# Tuning a minibinder against a DUF4262 protein

The target is a DUF4262 domain-containing protein from Paeniglutamicibacter, possibly a single domain of it.

Target sequence: MNYLPCTDPEIAQILHPYREQINTNGFCLIHDSGQGGLQELCYTAGMTEHGLPELIARMEDFAGLPDGTPMLMAQLVVKLRELTEGYADGETHEVKGTWVRLSDQNLHIPLCGIALAMYGSSYRLLQVRPCANGPGTWKRGQAICLN

Starting binder, 70 residues: MSEEEKKQEKKLEKLREEIEEAKKEGYEIVGVASKDGLLIVALYSEKENRYIDLQKKLKEEYIEKFIKEL

Modelled complex:
Amino acid sequence: MNYLPCTDPEIAQILHPYREQINTNGFCLIHDSGQGGLQELCYTAGMTEHGLPELIARMEDFAGLPDGTPMLMAQLVVKLRELTEGYADGETHEVKGTWVRLSDQNLHIPLCGIALAMYGSSYRLLQVRPCANGPGTWKRGQAICLN
Amino acid sequence: MSEEEKKQEKKLEKLREEIEEAKKEGYEIVGVASKDGLLIVALYSEKENRYIDLQKKLKEEYIEKFIKEL
Repeated sequence: MNYLPCTDPEIAQILHPYREQINTNGFCLIHDSGQGGLQELCYTAGMTEHGLPELIARMEDFAGLPDGTPMLMAQLVVKLRELTEGYADGETHEVKGTWVRLSDQNLHIPLCGIALAMYGSSYRLLQVRPCANGPGTWKRGQAICLN
Repeated sequence: MSEEEKKQEKKLEKLREEIEEAKKEGYEIVGVASKDGLLIVALYSEKENRYIDLQKKLKEEYIEKFIKEL
């Protein structure tokens, strides 16, 4: 994946702090407060530059977390980028007692403004959703098909 | 109206014109996002199976104005 070309100086200026965070940390985490009635979101930028999908969470899906959705997402990214083969749709992961599932179902590219501005409409995206149970529940006392 | 306000209104009008031109070519708005004064309108054409995005730097109040018009 190539870096986002600089097409408009005013927009490049907006992206600069995020670009610096990606250069320093390998990614950045964006909290979109839902201006004008838009959905409140937490998402990544920079994972695309490593050939991986960006991650997005709706803040409402994780209401009540003691440390909040941004902390969950940051911890998840740290865990996931250690994986040799990356991460994909359908995976479940546990972070500090919270189980999540990665899903590409029902997602549309336009949800992540900063990532869209950097990578255009072709970056890959996975939603981080709450998962009531990890792999253990589907294994307890019942064999089930994972489809 | 201040020079800055005139610039903001002109940017918003240009964005509306770009959206209408895209709609004439078969595109539809499929998403709107904003952050830090960046407004992005994403459009999709089923005929072309293609996305395009329109981006403007605007003051927050003009972004809110645009979003409420949708």

The target's site includes helical residues from Glu10 to Tyr18 and Gly113 to Ala117, strand residues Ile30 to Asp32, and loop residues such as Gln35 and Leu111. All structures and outcomes here are computed predictions, untested by experiment. Each candidate is compared with the template, the best design so far.

## 1. E60D

Does binding rise after E60D?

Prediction: Yes, it rises, and this candidate becomes the template. The starting design has no reliable placement on the target. Now the backbone of Asp60, in the binder's second helix, hydrogen-bonds to target Gln35. The shorter acid may let the helix settle there, though a backbone bond does not explain the preference.

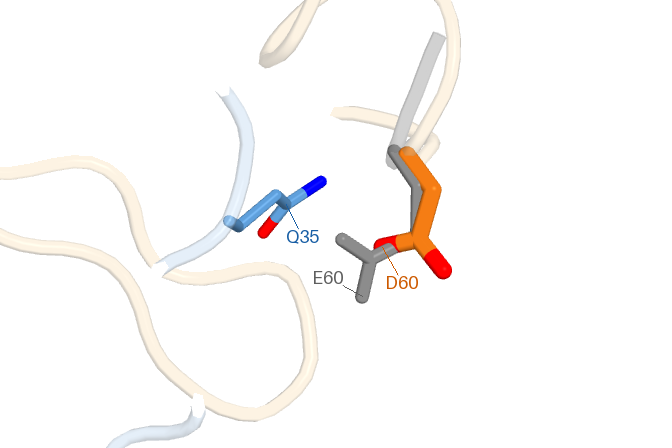
E60D beside target Gln35, with the old side chain gray, the new one orange and target residues blue. Only one of the repeated predictions is pictured each time, with dashes for its possible hydrogen bonds; the text goes by what most predictions agree on, which may be fewer bonds.

## 2. I40A

Is the I40A variant a poorer binder than the template?

Prediction: No, it is a better binder, and the mutation is kept. Ile40, in the binder's second strand, rests against target Gly113, Leu116 and Ala117; alanine only grazes the first two. However, binder Leu38 gains packing on target Ile114, and binder Asp53 gains hydrogen bonds to target Ser121. Removing bulk probably lets the sheet sit closer.

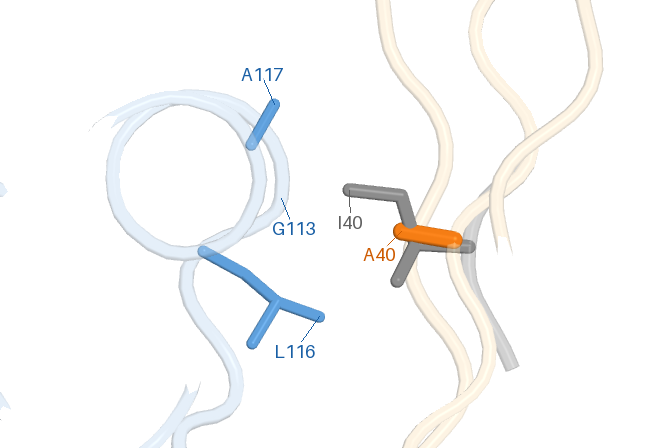
I40A with target Gly113, Leu116 and Ala117.

## 3. D36N

Is D36N worth synthesizing for tighter binding?

Prediction: No, it probably binds worse, so Asp36 stays. Both residues hydrogen-bond from a binder loop to target Tyr18. The contacts look alike, but a charged carboxylate may accept the tyrosine's hydrogen bond more strongly than a neutral amide.

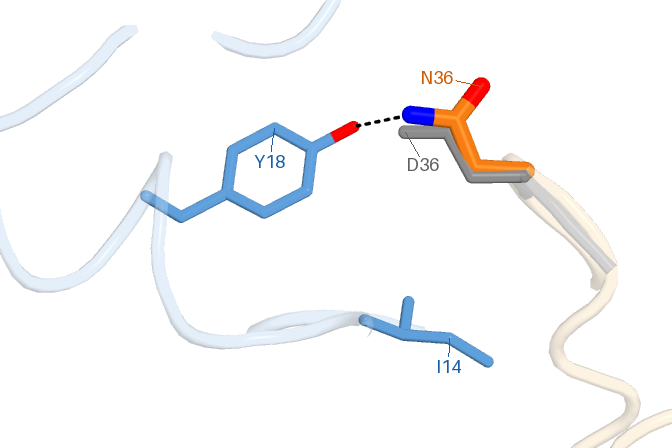
D36N with target Ile14 and Tyr18.

## 4. Q55F

How does Q55F affect recognition of the target?

Prediction: Recognition improves greatly, and Phe55 joins the template. Gln55, in the binder's third strand, lies against target Ile11 and Ala117. Phenylalanine keeps both contacts and adds Leu116. This patch is nonpolar, so a ring likely covers it well without the cost of burying an amide.

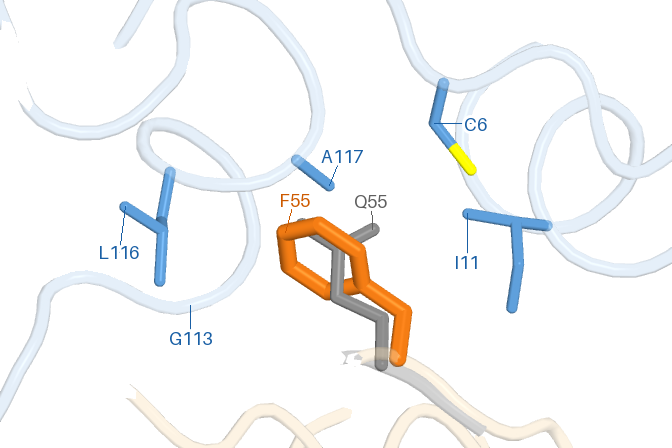
Q55F with target Ile11, Leu116 and Ala117.

## 5. K7F, D60Q and E64Y

Weaker or stronger: the binder with K7F, D60Q and E64Y?

Prediction: Weaker, so all three are dropped. Position 7, in the binder's first helix, only brushes target Glu10 either way. In the second helix, Tyr64 adds a hydrogen bond to target Gln35, but Gln60 loses both that Asp60 makes to it. Binder Ser34 and Ile63 also lose hold of Gln35. Disrupting this cluster may be the cost, though no mutation is tested alone.

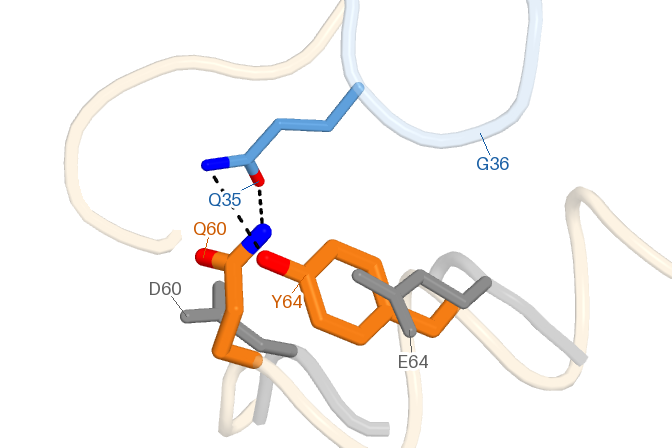
E64Y and D60Q with target Gln35 and Gly36.

## 6. L38F, F55Y and K56R

True or false: the variant with L38F, F55Y and K56R binds less tightly than the template.

Prediction: True, far less tightly, and it is discarded. It no longer docks convincingly. In the template's sheet, Leu38 contacts target Ile11, Ile14 and Ile114, Phe55 covers its nonpolar patch, and Lys56 skims target Ile11. A larger residue at 38 or a hydroxyl at 55 could spoil the fit, but the effects cannot be separated.

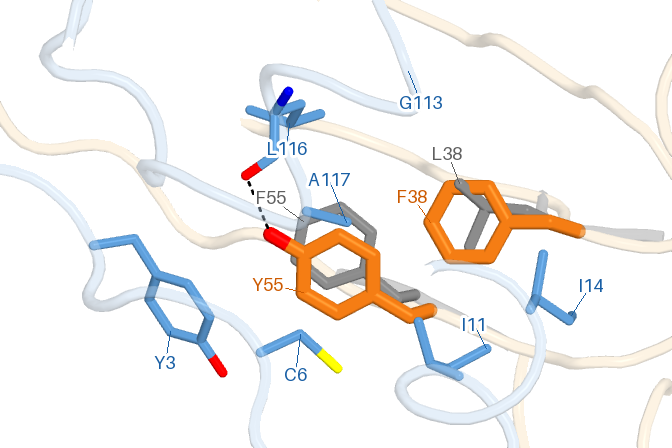
F55Y and L38F with target Ile11, Ile14, Leu116 and Ala117.

## 7. R50G

Determine whether binding rises after R50G.

Prediction: No, it stays about level, and the template stands. Neither residue at this third-strand position makes lasting contact with the target, which may be why losing a long, charged side chain matters so little.

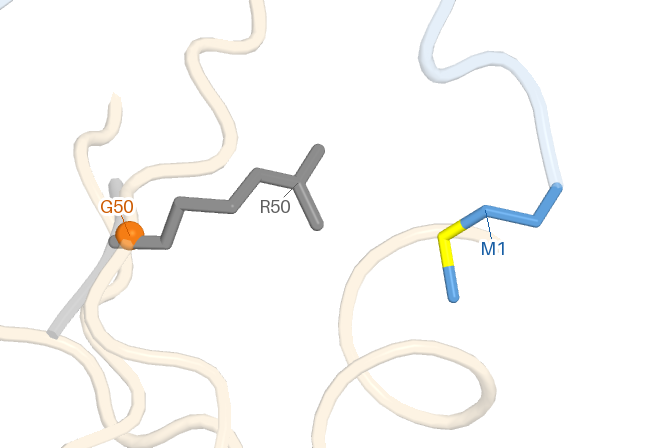
R50G with target Met1.

## 8. E18Q, S34A and A42Q

Is the variant with E18Q, S34A and A42Q a poorer binder than the template?

Prediction: No, it is a better binder, and all three carry forward. Position 18, in the binder's first helix, stays off the interface, while position 42 in the second strand contacts target Leu111 before and after. In the first strand, Ala34 replaces serine's hydrogen bond to target Gln35 with packing.

Binder Lys35 now lies against target His31 and Asp32, while Asp60's backbone bond and Ile63's contact with target Gln35 disappear. The first strand may be seating more favorably, but no single mutation can take the credit.

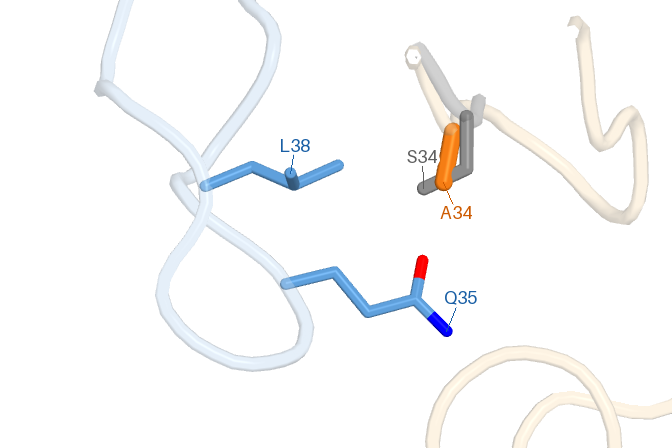
S34A with target Gln35 and Leu38.

## 9. K57R

Is K57R worth making if the goal is tighter binding?

Prediction: Probably not; binding looks unchanged, so Lys57 remains. Both side chains reach from the binder's third strand to target Glu10 and Ile14. Arginine adds a hydrogen bond to target Gln13, which may gain little over bonding to water.

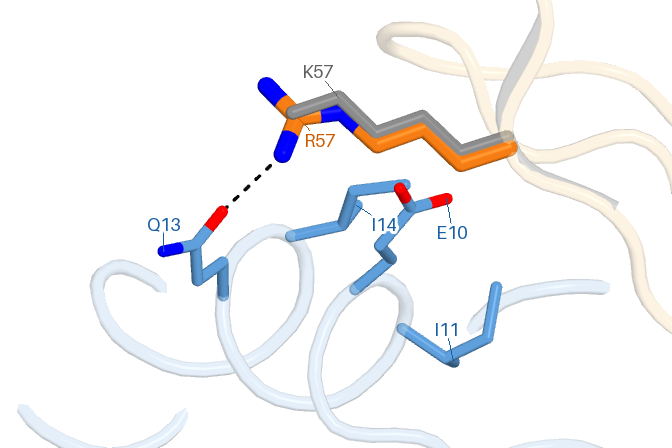
K57R with target Glu10, Gln13 and Ile14.

## 10. L54E

What does L54E do to recognition of the target?

Prediction: Recognition looks essentially the same, and Leu54 is retained. Neither residue holds a contact with the target. Neighbors along a strand point in opposite directions, so position 54 probably faces away from the patch that binder Phe55 covers.

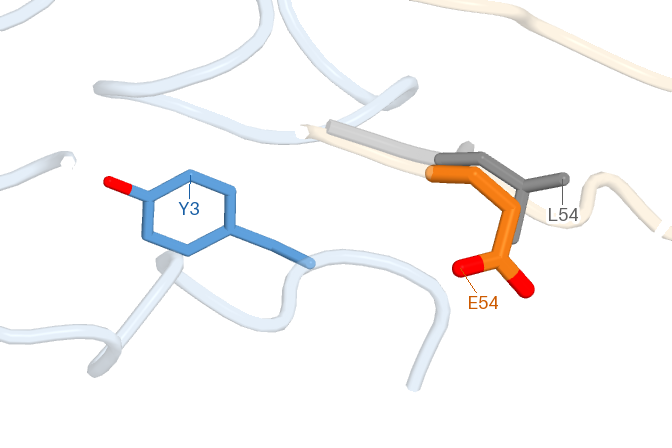
L54E with target Tyr3.

## 11. F55W

Weaker or stronger: the binder with F55W?

Prediction: Weaker, so the template keeps Phe55. Tryptophan preserves the contacts with target Ile11, Leu116 and Ala117 and also reaches Cys6, but binder Tyr51 loses its contact with target Ser121. The larger ring may shift the third strand, suggesting that this patch has a size limit.

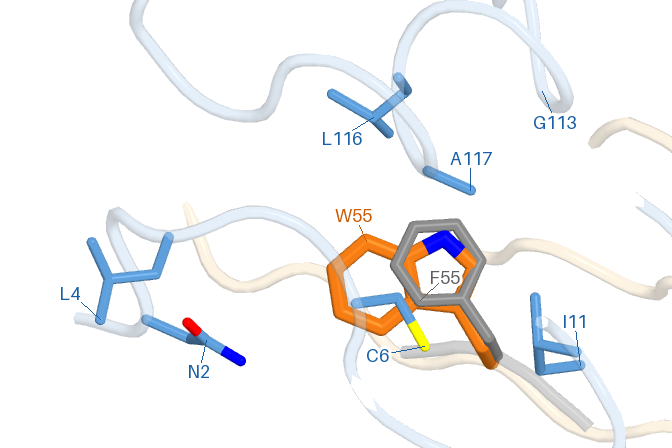
F55W with target Cys6, Ile11, Leu116 and Ala117.

## 12. I52Y

True or false: the I52Y variant binds less tightly than the template.

Prediction: False; binding is roughly equal, and the mutation is not adopted. Neither isoleucine nor tyrosine at this third-strand position engages the target consistently, so the ring and hydroxyl appear to find no partner.

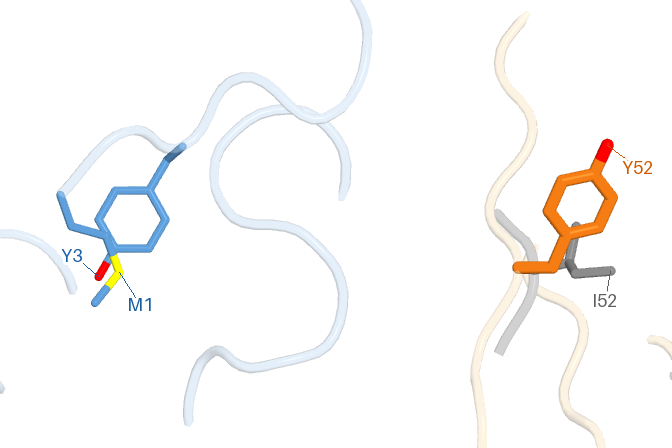
I52Y with target Met1 and Tyr3.

## 13. E21K

Does binding rise after E21K?

Prediction: No, it stays essentially flat, and Glu21 remains. This position in the binder's first helix has no persistent target contact with either charge, which likely explains why the reversal is tolerated.

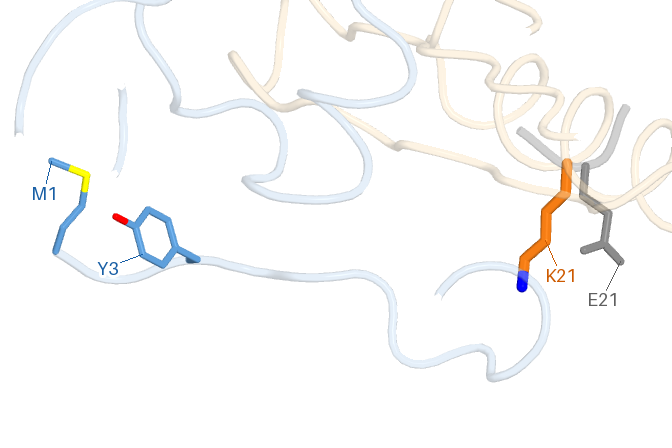
E21K with target Met1 and Tyr3.

## 14. A33Q

Is the A33Q variant a poorer binder than the template?

Prediction: Yes, a poorer binder, and it is set aside. Ala33, in the binder's first strand, rests on target Leu111. Glutamine adds packing on target Leu41 and Cys112, plus hydrogen bonds to Asp32 and the Gly113 backbone. Binder Gln42 also reaches target Leu116, but binder Lys35 loses target His31 and Asp32. The new contacts may not repay displacing Lys35 and burying an amide.

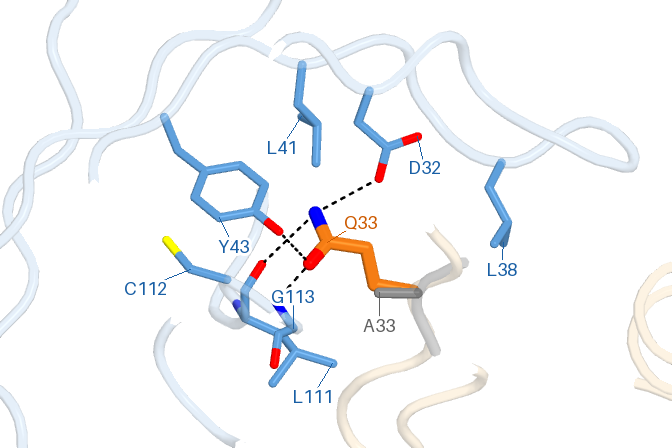
A33Q with target Asp32, Leu41, Leu111, Cys112 and Gly113.

## 15. A33N

Is A33N worth synthesizing for tighter binding?

Prediction: No, it probably binds worse, so Ala33 stays. Asparagine keeps alanine's contact with target Leu111, touches Gly113, and hydrogen-bonds to both backbones and to Asp32. Again binder Lys35 loses target His31 and Asp32. Even the shorter amide seems too large or too polar here.

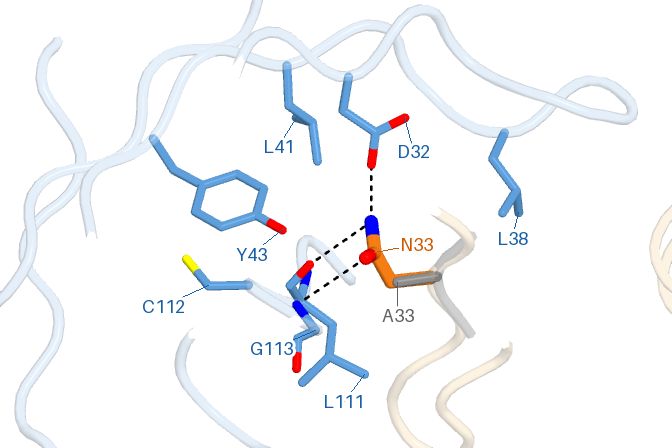
A33N with target Asp32, Leu111 and Gly113.

## 16. I52F

How does I52F affect recognition of the target?

Prediction: Recognition is about the same, and Ile52 stays. Like isoleucine and tyrosine, phenylalanine forms no stable target contact, suggesting that this third-strand position contributes little to the interface.

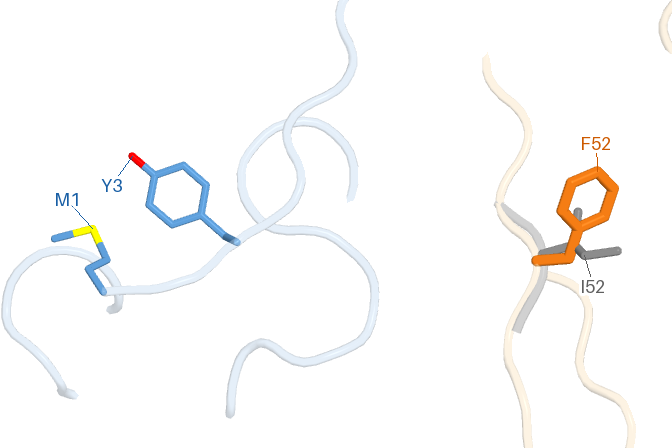
I52F with target Met1 and Tyr3.

## The best design

Candidate 8 is the best overall, carrying E18Q, S34A, I40A, A42Q, Q55F and E60D. It is predicted to bind far better than the starting design, with a confidently modelled interface.

Final sequence: MSEEEKKQEKKLEKLREQIEEAKKEGYEIVGVAAKDGLLAVQLYSEKENRYIDLFKKLKDEYIEKFIKEL

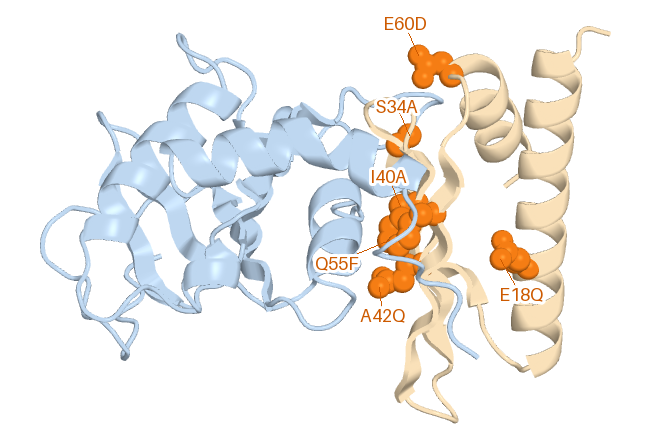
The final complex, with the target pale blue, the binder pale orange and side chains that differ from the start as orange spheres.

## What this target wants

The predictions favor a closely fitted nonpolar center: binder Phe55 on target Ile11, Leu116 and Ala117, and binder Leu38 on target Ile11, Ile14 and Ile114. Small residues suit the neighboring sheet, with Ala40 facing the target's Gly113 helix and Ala33 on target Leu111.

Around that center, the favored design pairs binder Asp36 with target Tyr18, binder Asp60 with target Gln35, and binder Lys11 with target Glu10 in a salt bridge. Binder Lys35 lies along target Ile30 to Asp32 and hydrogen-bonds to the His31 backbone.

The predictions argue against amides at binder positions 33 and 36, isoleucine at 40, and glutamine or tryptophan at 55, and they caution against changing 38 and 55 together. The substitutions tried at 21, 50, 52, 54 and 57 make little difference. Extra contacts alone are a poor guide, especially when gaining them costs existing ones.